Designing a minibinder against the UPF0102 protein NOR51B_33

The binder covers one face of a target helix, an adjoining loop and the edge of another helix, a surface that mixes aromatic rings with charged and polar side chains. The target is the UPF0102 protein NOR51B_33 from Cellvibrionales, possibly a single domain of it, and the binder has 84 residues.

Target sequence: MRSEGNQWEIKAASFLRGHGLTIIVQNFTCPFGEIDLIGDDQGVIVFVEVRKRKRSRFGNAASSVGRAKQKKIIRSAAFYLQQHGAMADTHCRFDVIAYDVGADDPDTPKWLRSAFSANAMAHGYQTQ

Starting binder: PPLTEAELKEKQALEVAAEVEAMVDEIRPRVPSMSPGEKAAAHEALKDAFGRVDDAKLGLEEPIPRLNATLKQVADLLIYIANS

The two are predicted to dock like this:
């Protein structure tokens, strides 16, 4: 267990609460991987990846999560929803909270709502 | 009349679900008597099965409640084995 990683997740949770999200789970672990935060935004389940990185002129602020990591998060979210009684009409999304190490205001992250999607995940829980 | 593409995908998805449900039904009663190695093998097989059902669900135009039920059965068993 690394206290530095936990620190950024704690910061992100406080930030999201300050913007109206209810935080359900921090550091969800399942057979398919981990999800940093799971929250509820007015009935929408939000799966949050928290990232920290040093700014790079080639890594243009893109707080993008690589496709392999996206697949793990999406599969872990599917596992979470099946274990926590997701209703047929449950909507979900995948957000990213990105902190720039060395930024002028290191406590204020970039919040990327719906940073990536899984059509069947969203459809399976949103359209039933 | 012949099946549409959507109906064929639904049929194939239901076949995967039935296969996985049979796997779950076979494994579940044996968990109390499994060795650690048997539990690890069952756990990996069930992870693969979860992925197969989840992938089949991704291919559908309309949700099928049975696929969610199958996914839940697999997820429940994965947790049971981990806690056993």
């Amino acid at each position: 267990m690394r206290s530095e990683g936990n620190q950024w997740e704690i910061k992100a949770a406080s930030f999201l609460r300050g913007h109206g999200l209810t935080i359900i789970v921090q550091n969800f672990t399942c057979p398919f991987g981990e999800i940093d935060l799971i929250g509820d935004d007015q009935g929408v389940i939000v799966f949050v990846e928290v990232r920290k990185r040093k700014r790079s002129r080639f890594g243009n602020a893109a707080s993008s999560v690589g496709r392999a990591k996206q697949k793990k998060i999406i599969r872990s979210a599917a596992f979470y929803l099946q274990q926590h009684g997701a209703m047929a009409d449950t909507h979900c999304r995948f957000d990213v909270i990105a902190y720039d190490v060395g930024a002028d205001d290191p406590d204020t992250p970039k919040w990327l709502r719906s940073a990536f999607s899984a059509n069947a995940m969203a459809h399976g829980y949103q359209t039933q | 009349p012949p099946l549409t593409e959507a109906e064929l995908k639904e049929k194939q998805a239901l076949e995967v679900a039935a296969e996985v449900e049979a796997m779950v039904d076979e494994i579940r009663p044996r968990v109390p008597s499994m060795s650690p190695g048997e539990k690890a093998a069952a756990h990996e097989a069930l992870k693969d099965a979860f992925g197969r059902v989840d992938d089949a669900k991704l291919g559908l135009e309309e949700p099928i409640p049975r696929l969610n039920a199958t996914l839940k059965q697999v997820a429940d068993l994965l947790i049971y084995i981990a806690n056993s």

Binder helix 2 initially meets target P31, F32, R75, A78 and F79, while binder helix 3 meets target F79, Q82 and Q83. Every structure and outcome here is computed, and none comes from a binding measurement. Each trial makes substitutions in the binder and is compared with the working design, the best one up to that point.

1. Q: Is the F50Y variant predicted to be better, worse or tied? A: Far worse. Binder F50, on helix 2, lies against target F32, R75, A78 and F79, and with tyrosine the complex can no longer be modelled reliably. The added hydroxyl may lack room or a hydrogen-bond partner in this largely nonpolar patch.

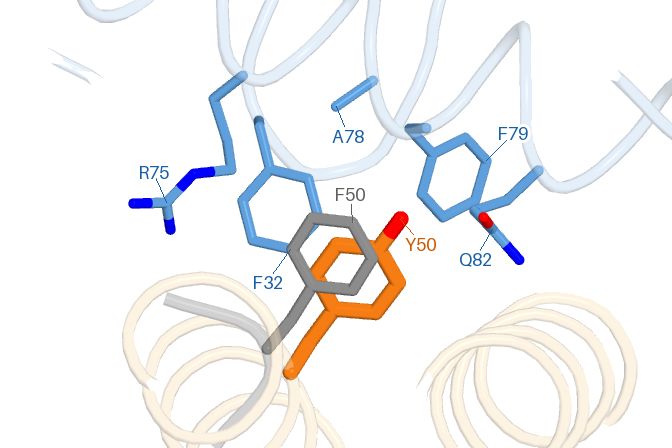
F50Y beside target F32, R75, A78, F79 and Q82, with the old side chain gray, the new one orange and target residues blue. In every panel, a dashed line is a polar contact in that particular model; the discussion ignores those that don't recur across predictions.

2. Q: Is the A75T variant predicted to strengthen or weaken binding? A: To weaken it greatly. Binder A75, on helix 3, rests against target F79 and Q83, whereas the variant finds no dependable placement. The space probably suits a methyl group better than a branched side chain, and threonine is also a poorer helix former.

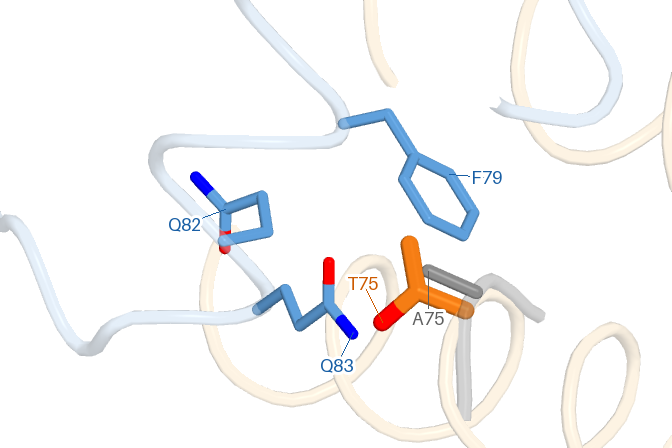
A75T with target F79, Q82 and Q83.

3. Q: Does F50L strengthen or weaken the modelled complex? A: It weakens it sharply. The binding arrangement becomes uncertain even though leucine keeps binder position 50 nonpolar. This suggests that the size and flat shape of phenylalanine matter next to the rings of target F32 and F79.

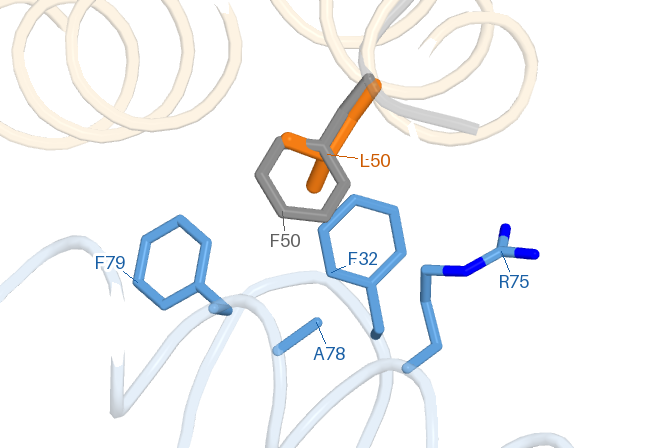
F50L laid onto the earlier design's pose, with target F32, R75, A78 and F79.

4. Q: What is the predicted effect of D54G with A75H on complex formation? A: It is strongly disfavoured. Binder D54, on helix 2, lies against target R75 and forms a salt bridge with it. Glycine removes that side chain, while histidine puts a ring where binder A75 meets target F79 and Q83. No trustworthy complex emerges, and either substitution could be responsible.

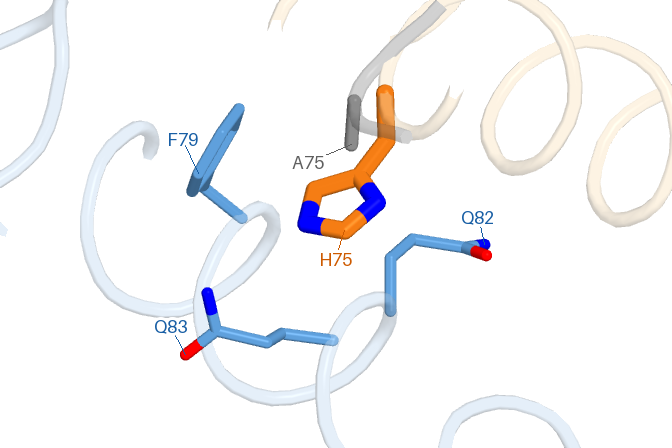
A75H with target F79, Q82 and Q83.

5. Q: True or false: L71V with A75E strengthens predicted binding. A: False; it gets much weaker. Binder L71, on helix 3, leans on target Q82, and valine shortens its reach. Glutamate brings bulk and charge to the spot beside target F79 and Q83. The variant has no well-defined binding mode, and this trial cannot separate the two effects.

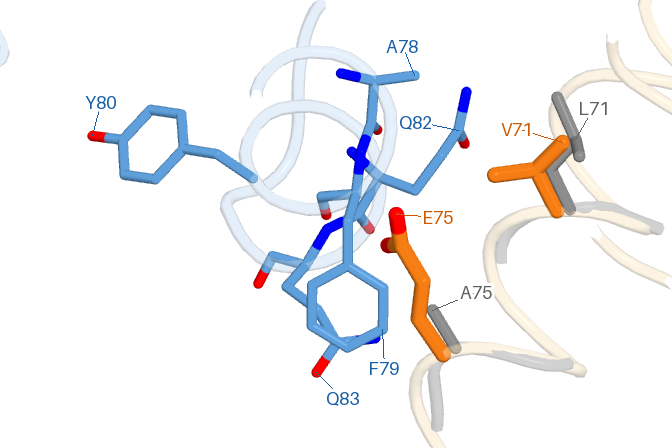
A75E and L71V laid onto the earlier design's pose, with target A78, F79, Y80, Q82 and Q83.

6. Q: Are D54S and P63A together enhancing, neutral or detrimental to predicted affinity? A: Severely detrimental. Serine offers target R75 less surface than aspartate does, and no charge. Binder P63 has no lasting target contact, but replacing it may loosen the loop it occupies. Either change might explain why the binder cannot be placed reliably.

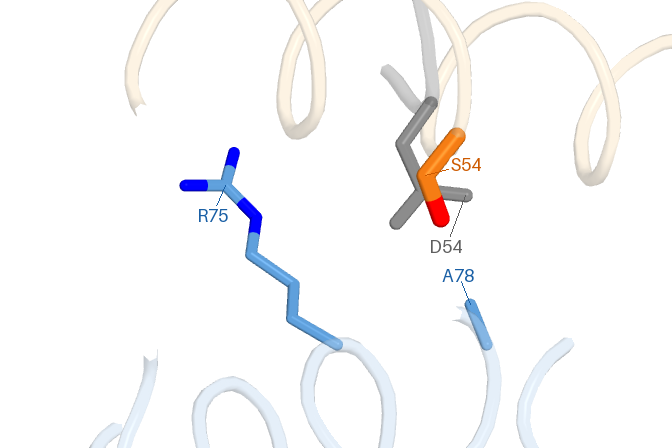
D54S with target R75 and A78.

7. Q: Does the G37A variant come out better, worse or tied in the prediction? A: Better. Binder position 37, on helix 2, makes no consistent target contact as either residue, so contacts do not explain the gain. Alanine favours helices more than glycine does and may steady this one. G37A enters the working design.

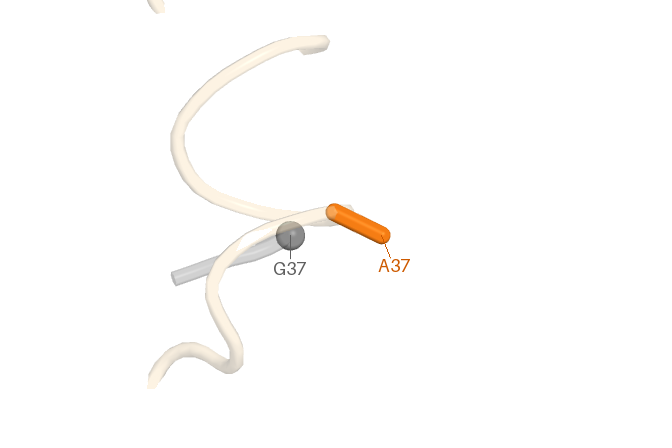
G37A, with no target residue close enough to be drawn.

8. Q: Is the variant with N68S and I79V predicted to strengthen or weaken binding? A: To strengthen it. On helix 3, binder N68 hydrogen-bonds to target Q82, and binder I79 sits against target F79 and Q83. Their smaller replacements only graze the same partners. Lighter contact does not itself explain the gain, and neither substitution can be credited alone. Both join the working design.

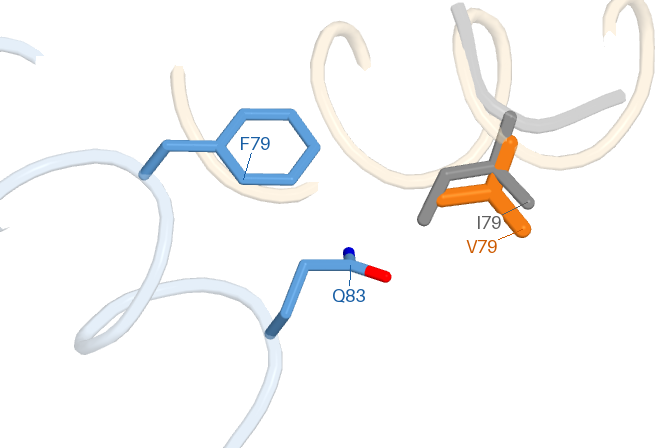
I79V with target F79 and Q83.

9. Q: Do L58R and K72E strengthen or weaken the computed complex? A: They weaken it greatly. Binder L58, on helix 2, brushes target A118, and binder K72, on helix 3, brushes target Q82 and Q83. With one charge added and another reversed, the binder's position becomes doubtful. Such light contacts say little about which change does the damage.

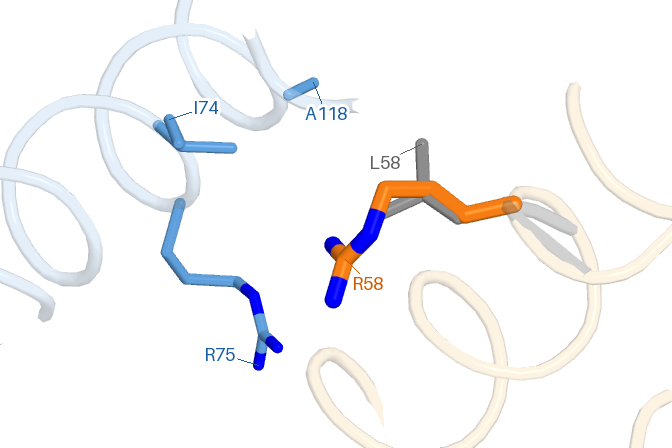
L58R laid onto the earlier design's pose, with target I74, R75 and A118.

10. Q: What does L71V alone do to predicted complex formation? A: It strongly disfavours it. Leucine lies along target Q82, but valine yields no convincing complex, now without A75E to share the blame. A short side chain that branches next to the backbone probably reaches the glutamine poorly and suits the helix less well.

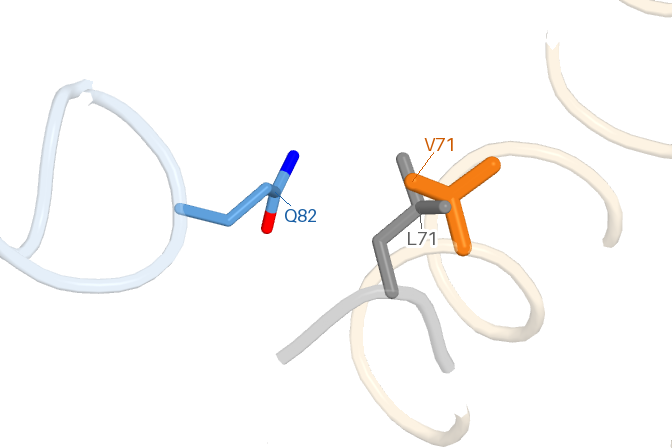
L71V with target Q82.

11. Q: True or false: L71Y is expected to strengthen binding. A: False; predicted binding is far weaker. Replacing the leucine beside target Q82 with tyrosine again leaves the complex poorly defined. Length alone is apparently not enough, and a broad, rigid ring may not fit here.

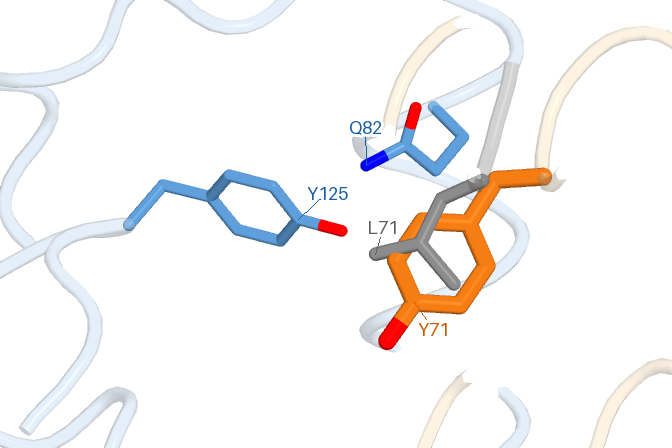
L71Y with target Q82 and Y125.

12. Q: Is the effect of S68L on modelled affinity enhancing, neutral or detrimental? A: Detrimental. Binder S68 just reaches target Q82, while leucine settles against target A88 instead. The new nonpolar contact brings no net benefit, perhaps because the longer side chain disturbs the fit at this edge of the interface.

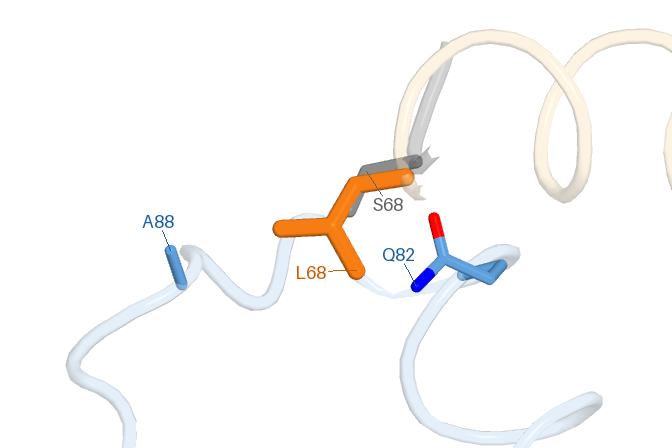
S68L with target Q82 and A88.

13. Q: Is the L71M variant better, worse or tied in the calculation? A: Roughly tied. Methionine lies against target Q82 as leucine does, and binder F50 gains a contact with Q82 too. A flexible nonpolar chain of similar size seems able to fill the same space. The working design keeps L71.

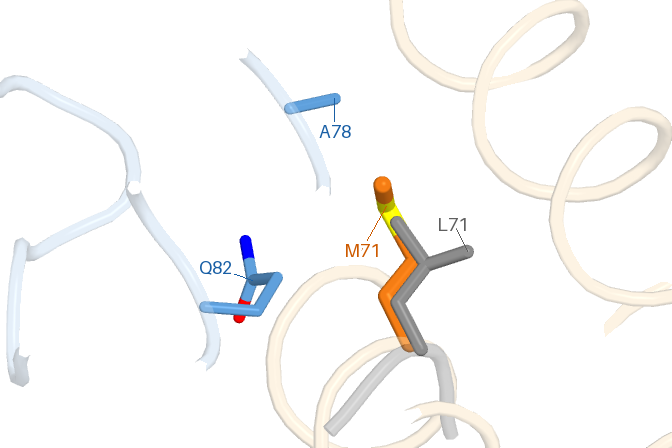
L71M with target A78 and Q82.

14. Q: Is the D76R variant predicted to strengthen or weaken binding? A: To weaken it greatly. Binder D76, on helix 3, hydrogen-bonds to target Q83, while arginine holds no regular contact with the target. Losing a short acceptor for the glutamine's amide is a likely cause, though the reversed charge may contribute.

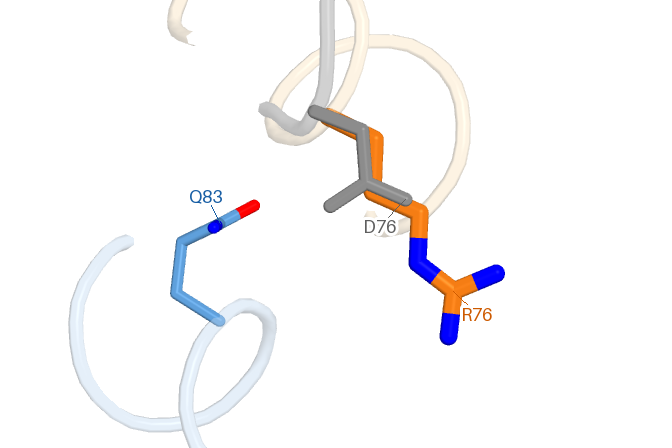
D76R with target Q83.

15. Q: Does D54L strengthen or weaken the predicted complex? A: It strengthens it. Leucine gives up the salt bridge but stays against target R75 and also reaches target A78, while binder F50 loses its contact with R75. Covering the alanine and the arginine's hydrocarbon stem apparently outweighs the lost charge pair. D54L is carried into the working design.

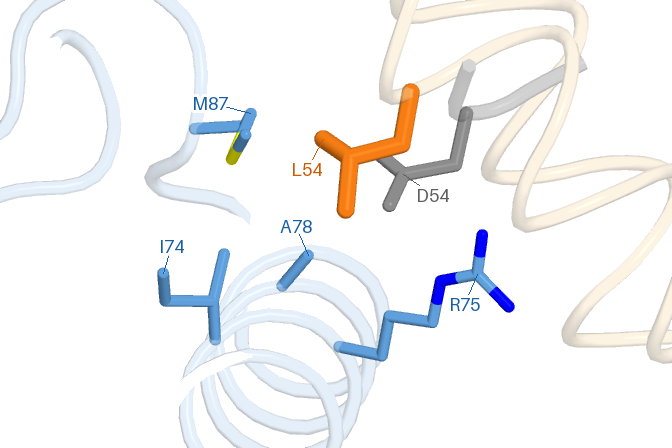
D54L with target I74, R75, A78 and M87.

16. Q: How are F50V and A75L together predicted to affect complex formation? A: It is heavily disfavoured. Valine removes the binder ring that meets target F32, A78 and F79, and leucine enlarges the binder residue facing target F79 and Q83. No credible arrangement results. A gap and a clash are both plausible, but their shares cannot be separated.

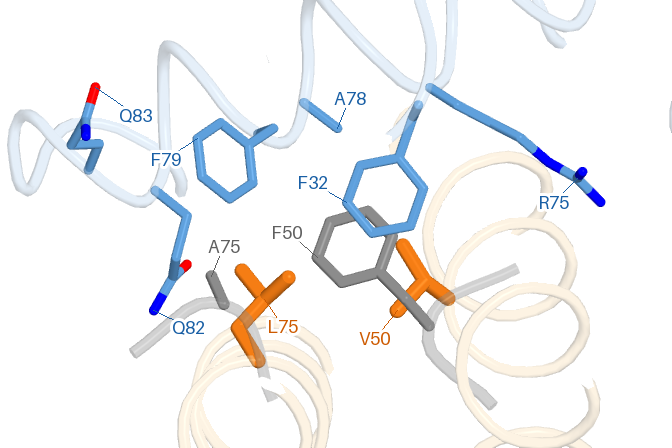
F50V and A75L with target F32, R75, A78, F79, Q82 and Q83.

17. Q: True or false: S68V strengthens modelled binding. A: False; it is essentially unchanged. Valine skims target Q82 just as serine does, which suggests that a compact side chain can sit here whether polar or not. The working design retains S68.

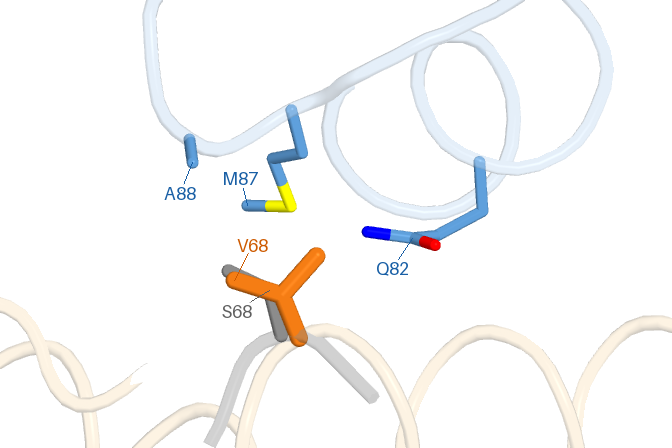
S68V with target Q82, M87 and A88.

18. Q: Is L54F enhancing, neutral or detrimental to predicted affinity? A: Strongly detrimental. Phenylalanine keeps the leucine's contacts with target R75 and A78 and adds target I74, so the contacts alone do not explain the loss. The larger ring may crowd a site that leucine already fills.

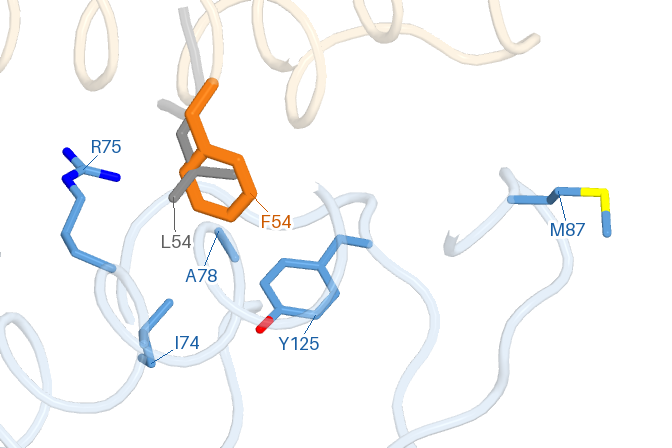
L54F with target I74, R75, A78, M87 and Y125.

The best design overall comes from trial 15 and carries G37A, D54L, N68S and I79V. It is predicted to bind far better than the starting design, with a confidently modelled interface.

Final binder: PPLTEAELKEKQALEVAAEVEAMVDEIRPRVPSMSPAEKAAAHEALKDAFGRVLDAKLGLEEPIPRLSATLKQVADLLVYIANS

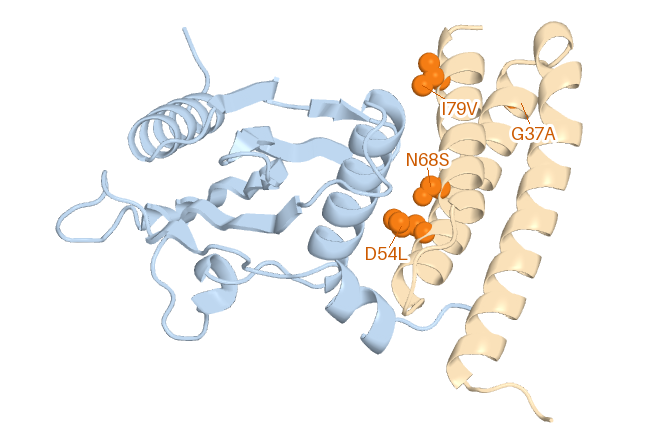
The whole final complex, with the target pale blue, the binder pale orange and side chains that differ from the start as orange spheres.

Against this target, the predictions favour a closely fitted nonpolar centre: phenylalanine at binder position 50 against target F32, A78 and F79, leucine at 54 over target R75 and A78, leucine or methionine at 71 along target Q82, and alanine at 75 against target F79 and Q83. They also favour aspartate at binder 76 for its hydrogen bond to target Q83, a compact residue at 68, and alanine over glycine at 37, away from the interface.

Other contacts in the final model are not tested individually. Binder H43 meets target P31, binder K47 hydrogen-bonds to that proline's backbone and lies against P31 and F32, and binder D55 forms a salt bridge with target R75. Binder L58 rests on target A118, and binder L78 on target P31, F32 and F79.

The predictions argue against tyrosine or leucine at binder position 50, phenylalanine at 54, leucine at 68, valine or tyrosine at 71, threonine at 75 and arginine at 76. Larger residues at binder 75 and very small ones at 54 also fare poorly, though only in paired substitutions. Overall, they favour matching each side chain's size and shape to its site over simply adding contacts.